A phenylalanine on a β-strand is the landmark of this site on the target, a beta/gamma crystallin 'Greek key' domain-containing protein from Aspergillus. An isoleucine and a proline share its strand, and nearby a loop bearing an aspartate and a lysine runs through two glycines into a short helix. The binder is a nanobody (VHH).

Target sequence: MVKVSQLTPLAAVLSGLASAASAQIGFCTDVNFGGTCINFPIVSDTCVDFKGGLTLLYHEVSSVIVPAGFICELYHDYGCTSSSITLLQGRWKGLFSVPNGSGSTMNFNDLTASFSCSPI

Starting nanobody: EVQLQASGGGLVQPGGSLRLSCAASGINFSLNVMSWYRQAPGKQREVVATILIDGMTLYQDSVEGRFTISRDMAKNTVYLQMNSLKPEDTAVYFCNAYDVVRDNKEYWGQGTQVTVSS

The structures are computed rather than measured, and every verdict on binding is a prediction drawn from the modelled interface. Residues are numbered sequentially along each chain, without an antibody numbering scheme. Each variant is made from, and compared with, the incumbent, meaning the best design so far. All replacements are in the binder.

## Variant 1: N28→I and D54→L

N28 in CDR1 has no lasting contact with the target, while D54 in CDR2 only grazes target Q24 and N39. With N28→I and D54→L, the nanobody is expected to be a stronger binder. I28 stays out of contact, but the new L54 rests against target Q24 and P41. A leucine plausibly suits the nonpolar proline ring better than a carboxylate does, although neither replacement is tested alone. Both carry forward.

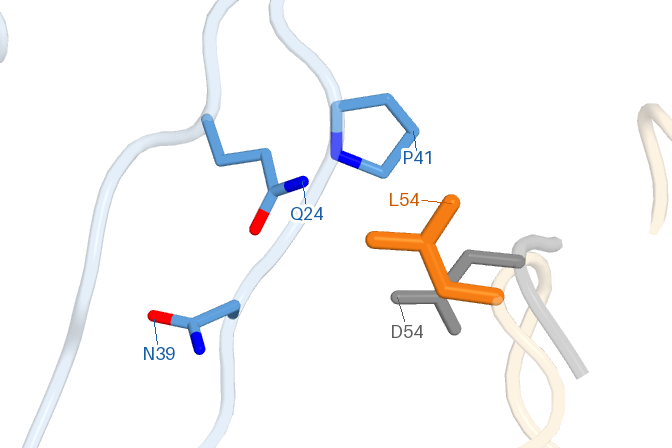
D54→L beside target Q24, N39 and P41, with the old side chain gray, the new one orange and target residues blue. In every panel, a dashed line is a polar contact in that particular model; the text goes by what most predictions agree on, which may be fewer bonds.

## Variant 2: L54→V, L58→F and Y98→F

L54→V shortens the side chain lying on target Q24 and P41, and L58→F enlarges the one on target L56. Y98→F removes the hydroxyl from a CDR3 tyrosine that hydrogen-bonds to the backbone of target D49 and lies against target D49, K51 and L54. The combination is predicted to diminish binding sharply. No reliable bound arrangement emerges, so contacts cannot show which change is responsible.

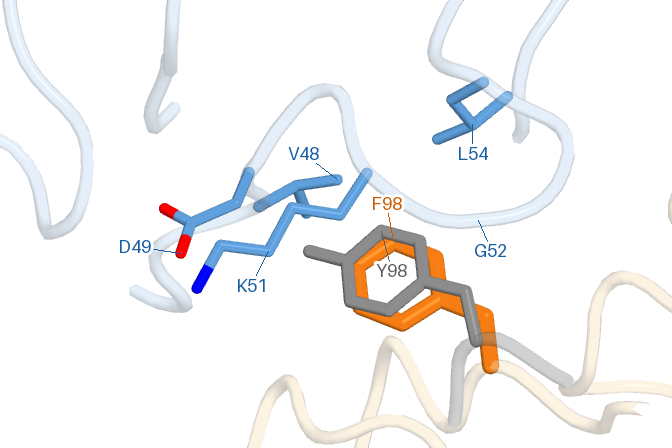
Y98→F with target D49, K51 and L54.

## Variant 3: L52→D and N96→H

L52→D replaces a CDR2 leucine that sits on target I38, and N96→H a CDR3 asparagine that brushes target G52 and G53. A much weaker binder is expected. H96 settles against target G52, but D52 only skims target I38, N39 and F40, and binder N104 loses its hydrogen bonds to target D49 and K51. Putting a charge beside a hydrophobic patch is a likely cost, though the histidine may contribute.

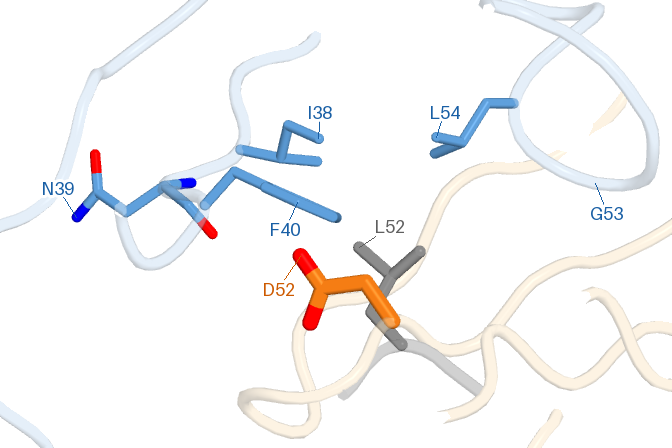
L52→D with target I38, N39 and F40.

## Variant 4: Y98→F and E106→Y

Y98→F alters the tyrosine bonded to the target D49 backbone. E106→Y replaces a CDR3 glutamate that leans on target K51 and G52 and hydrogen-bonds to the latter's backbone. Together they are predicted to diminish binding greatly, and the complex has no dependable geometry. Disturbing two polar attachments to the same loop could account for this.

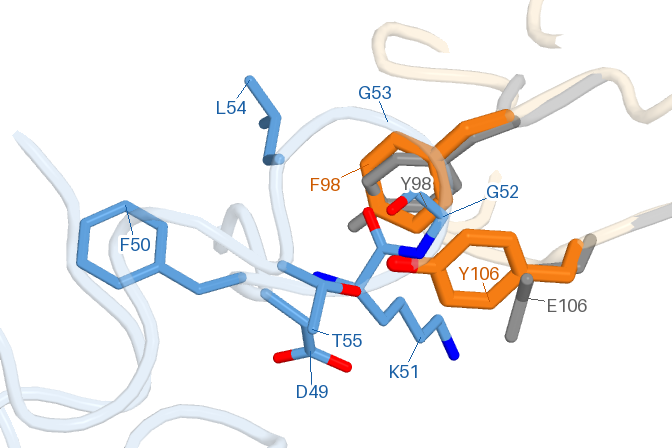
Y98→F and E106→Y laid onto the incumbent's pose, near target D49, K51 and G52.

## Variant 5: V33→F, M56→W and Y98→R

V33→F enlarges a CDR1 residue touching target G53 and L54, and M56→W a CDR2 residue touching target I38. Y98→R swaps the ring beside target K51 for a positive charge. This variant is expected to be a far weaker binder. Its placement is uncertain, leaving crowding and charge repulsion as conjectures.

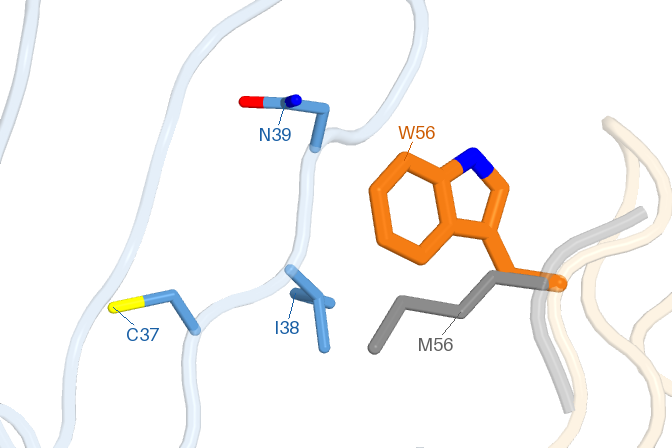
M56→W superimposed on the incumbent's pose, with target C37, I38 and N39.

## Variant 6: I53→P

I53→P puts a proline in CDR2 where isoleucine covers target F40 and P41. Predicted binding is essentially unchanged, and the incumbent stays. Proline keeps both contacts, which suggests that a compact nonpolar ring can do the same job. Elsewhere, binder V33 and L54 gain contact with target F40, while binder E106 loses its hydrogen bond to target G52.

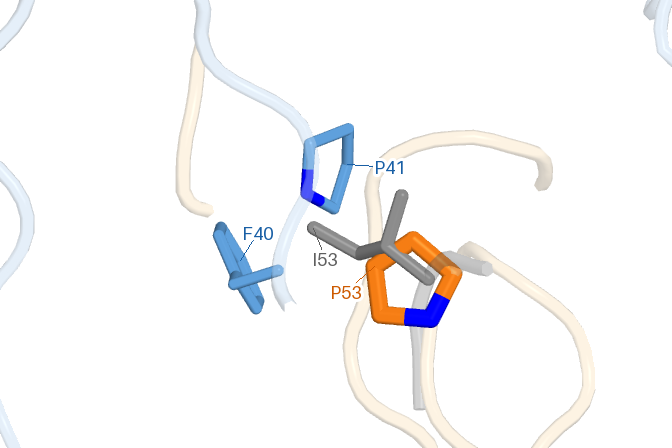
I53→P with target F40 and P41, the old binder laid onto the new pose.

## Variant 7: S35→N and Y98→R

S35→N enlarges a CDR1 serine in light contact with target G52 and G53, while Y98→R replaces the tyrosine spanning target D49, K51 and L54. The pair is predicted to diminish binding severely. No trustworthy complex results, but a flexible, charged arginine is plausibly a poor substitute for a ring next to a lysine.

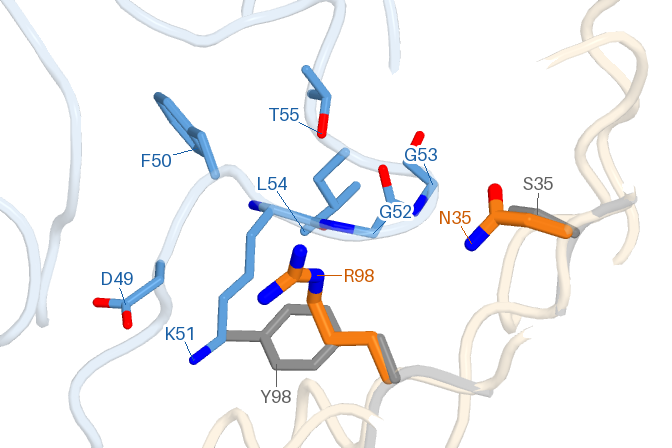
Y98→R and S35→N placed on the incumbent's pose, along target D49 through T55.

## Variant 8: M56→I

M56→I exchanges the methionine resting on target I38 for another hydrophobic residue. The result is expected to be a much weaker binder. I56 loses that contact and merely brushes target N39. Isoleucine is shorter and branches near the backbone, so reach and shape probably matter more here than hydrophobicity alone.

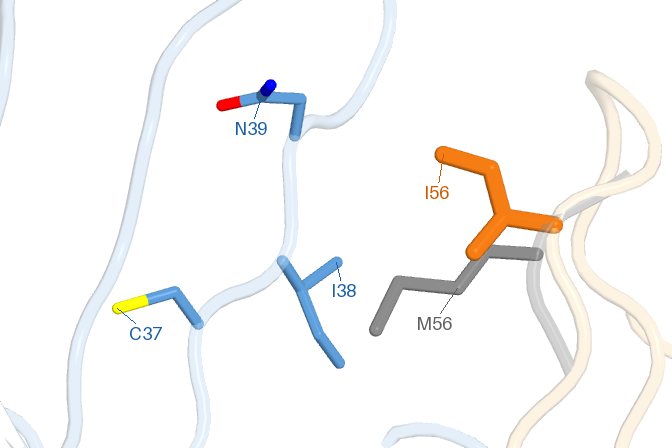
M56→I with target C37, I38 and N39.

## Variant 9: M56→L, V101→M and E106→A

M56→L changes the side chain on target I38, V101→M lengthens a CDR3 residue that just reaches target V43, and E106→A truncates the glutamate on target K51 and G52. Predicted binding falls steeply. The model settles on no convincing arrangement, so the three effects cannot be separated.

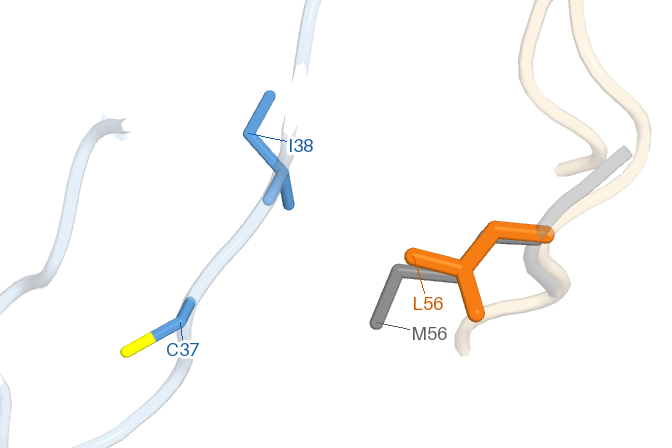
M56→L laid onto the incumbent's pose, beside target C37 and I38.

## Variant 10: S35→N, I53→N and L54→Q

S35→N, I53→N and L54→Q all introduce amides. In the incumbent, S35 grazes the target's glycine pair, I53 lies on target F40 and P41, and L54 on target Q24 and P41. A far weaker binder is expected, with no well-defined position on the target. Loss of nonpolar cover over target F40 and P41 is one reasonable explanation.

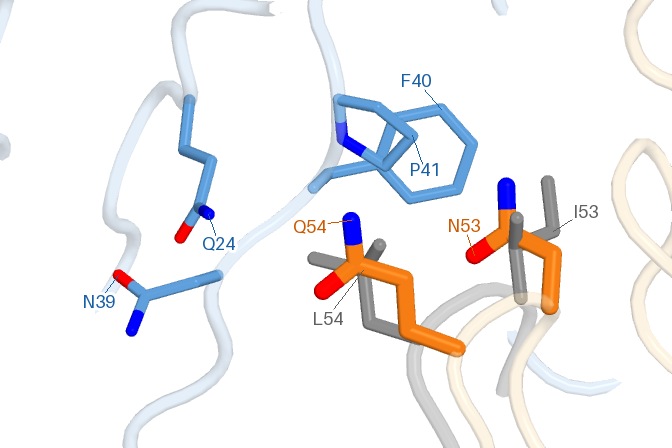
L54→Q and I53→N overlaid on the incumbent's pose, with target Q24, F40 and P41.

## Variant 11: I53→W, Y98→W and E106→Q

I53→W and Y98→W enlarge the residues facing target F40 and P41 and target D49, K51 and L54, respectively. E106→Q neutralizes the glutamate beside target K51. These replacements are predicted to diminish binding heavily. The tryptophans may be too bulky, but there is no credible bound model against which to check this.

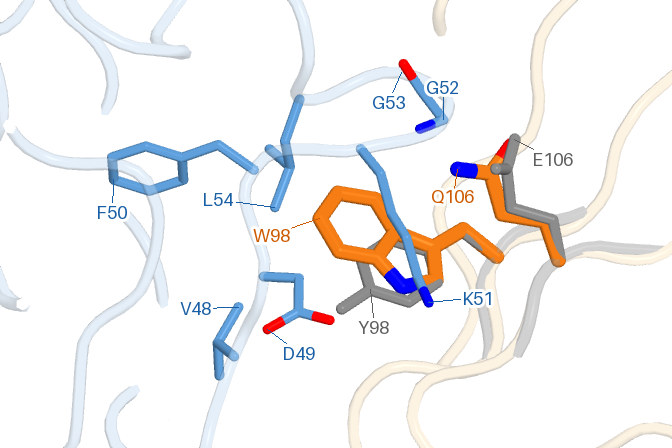
Y98→W and E106→Q set on the incumbent's pose, near target D49, K51 and G52.

## Variant 12: V100→A

V100→A trims a CDR3 valine that presses on target F40 and V48. The change is predicted to boost binding greatly, and it carries forward. A100 still touches target F40, binder L54 gains target N39 and F40, and binder Y98 gains target G52. Meanwhile, binder N104 gives up hydrogen bonds to target D49 and K51, and binder E106 leaves K51. The smaller side chain may let the neighbouring loops seat more closely, outweighing those losses.

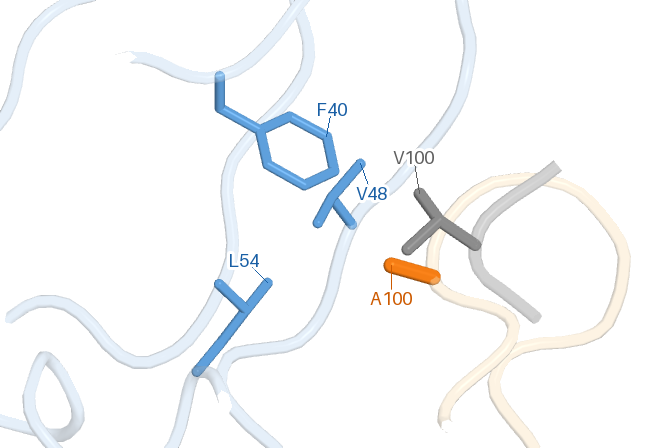
V100→A with target F40, V48 and L54.

## Variant 13: I53→Q

I53→Q places a polar side chain where isoleucine meets target F40 and P41. This makes for a much weaker binder in the prediction. Q53 retains target F40 but loses P41, and the adjacent binder L54 comes away from target N39 and F40. Since proline is tolerated here, the position appears to prefer a compact nonpolar surface.

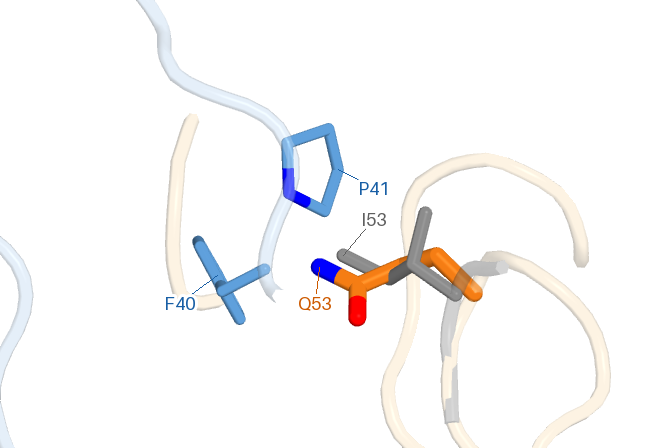
I53→Q beside target F40 and P41.

## Variant 14: L52→F, L54→H and Y98→L

L52→F changes the leucine on target I38, and L54→H the one now spanning target Q24, N39, F40 and P41. Y98→L replaces the tyrosine bonded to target D49. The set is predicted to diminish binding drastically and yields no reliable docking geometry. Leucine cannot supply a side-chain hydrogen bond, although either CDR2 change could matter as much.

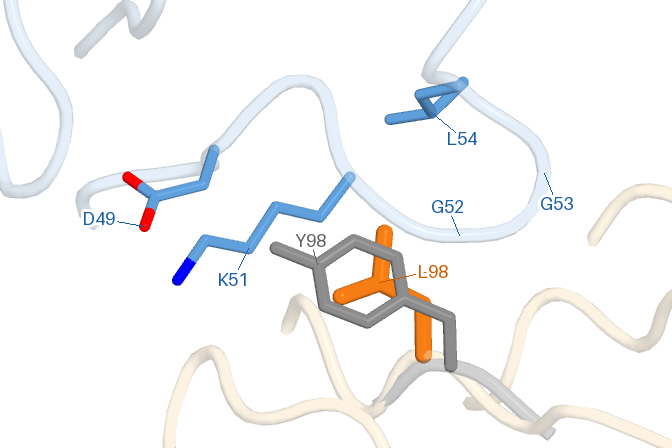
Y98→L with target D49, K51, G52 and L54.

## Variant 15: M56→D

M56→D substitutes a short acidic residue for the methionine on target I38. The variant is expected to be a weaker binder. D56 finds no stable partner, while binder L58 picks up target I38 and binder E106 regains target K51. These gains apparently fall short of replacing the methionine's packing.

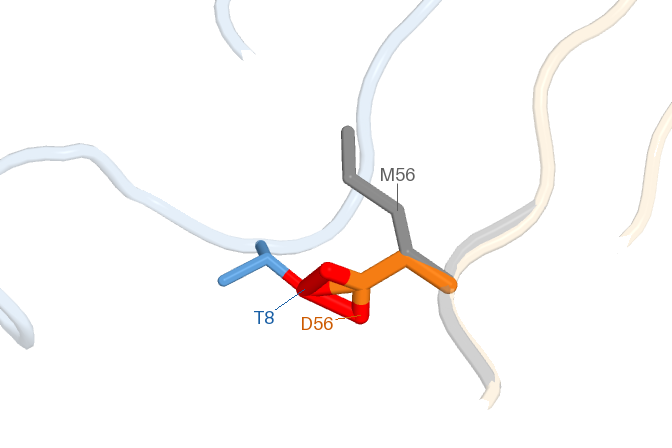
M56→D with target T8, the old binder laid onto the new pose.

## Variant 16: N32→Y, M56→D and V101→L

N32→Y changes a CDR1 residue with no persistent target contact, M56→D the methionine on target I38, and V101→L a valine now touching target F40 and V43. Together they are predicted to boost binding, and all three enter the incumbent.

Y32 remains out of contact and L101 keeps the valine's partners. D56 now lies against target I38 and hydrogen-bonds to the backbone of target N39, while binder framework residues Y37 and V47 gain packing on target G52 and T55, respectively. Because M56→D alone is unfavourable, the gain presumably depends on one or both companions, perhaps through a shift that brings the aspartate within reach of the strand.

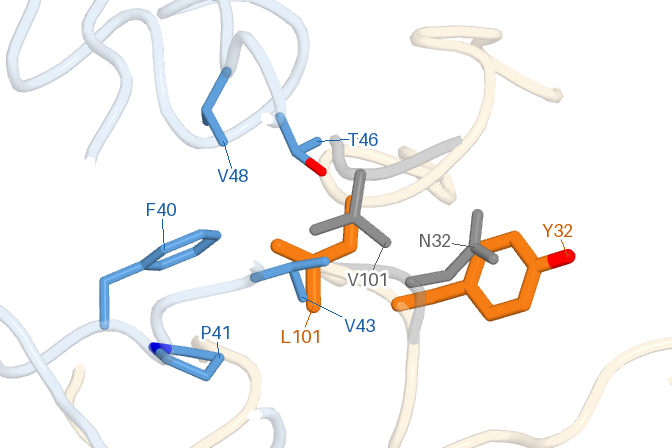
V101→L and N32→Y with target F40, V43 and V48.

## Variant 17: Y98→L, A100→V and L101→V

Y98→L replaces the tyrosine that engages target D49, K51, G52 and L54. A100→V and L101→V restore the original valines, where alanine grazes target F40 and its surroundings and leucine sits on target F40 and V43. A far weaker binder is expected. L98 lacks the hydrogen bond and only skims target K51 and G53, V100 meets target F40, and V101 scarcely reaches target T46. CDR3 seems to lose much of its hold, with no single replacement isolated as the cause.

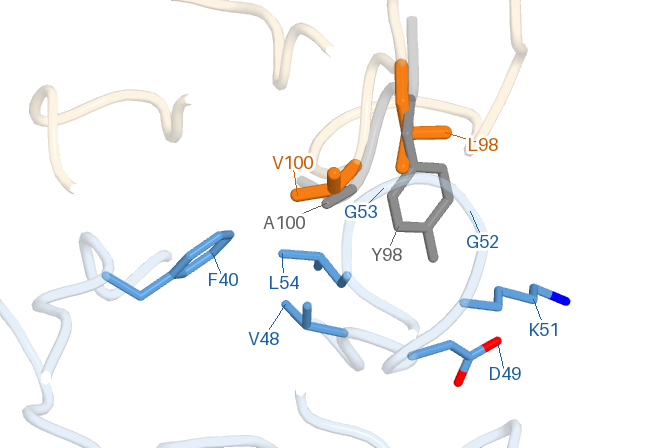
Y98→L and A100→V with target F40, V48, D49 and K51.

## Variant 18: L54→F and D56→Q

L54→F enlarges the leucine on target Q24, N39, F40 and P41. D56→Q lengthens and neutralizes the aspartate on target I38 and N39. The pair is predicted to diminish binding. F54 loses target N39, while Q56 keeps target I38 but moves its hydrogen bond to the backbone of target C37. Both thus let go of N39, which may reflect a poorer fit along the strand.

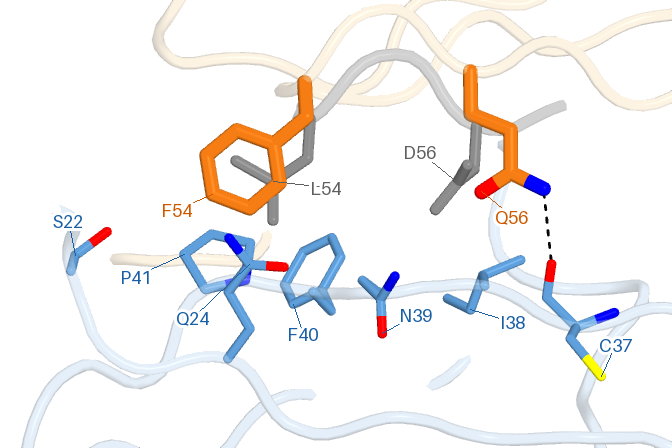
L54→F and D56→Q with target Q24 and C37 through P41.

## The resulting design

Variant 16 is the best overall and is expected to be a far stronger binder than the starting nanobody, with a confidently modelled interface. It carries N28→I, N32→Y, D54→L, M56→D, V100→A and V101→L.

Final nanobody: EVQLQASGGGLVQPGGSLRLSCAASGIIFSLYVMSWYRQAPGKQREVVATILILGDTLYQDSVEGRFTISRDMAKNTVYLQMNSLKPEDTAVYFCNAYDALRDNKEYWGQGTQVTVSS

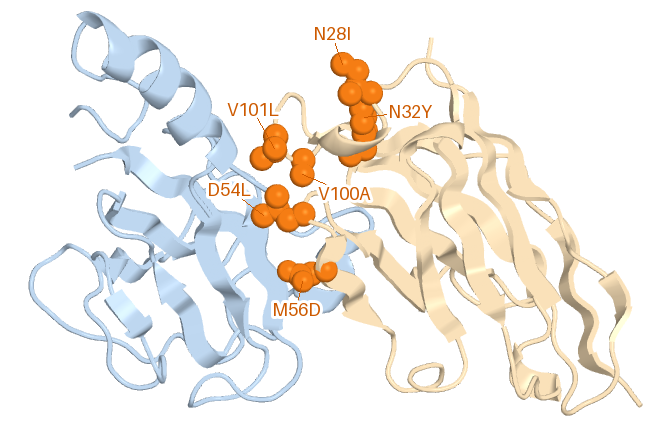
The whole final complex, with the target pale blue, the binder pale orange and side chains that differ from the start as orange spheres.

## What this target wants

The predictions favor moderately sized nonpolar side chains over target I38, F40 and P41, supplied by binder L52, I53, L54 and L58, with L101 reaching target F40 and V43. Binder position 53 accepts proline but not glutamine, and position 100 does much better with alanine than with valine. Position 56 depends on context: methionine beats isoleucine and aspartate in single replacements, yet aspartate bonds to the target backbone when binder Y32 and L101 are present.

Along target C47 through G53, the modelled hydrogen bonds go to the backbone, from binder Y37, T50, Y98 and N104, while binder V33 and V47 cover the short helix. The predictions favor keeping Y98, since every variant that replaces it fares far worse, although none changes it alone. The same caveat applies to binder E106. They also argue against polar replacements at binder positions 52 to 54 and against adding large aromatic rings to existing contacts, though most of that evidence comes from combined replacements.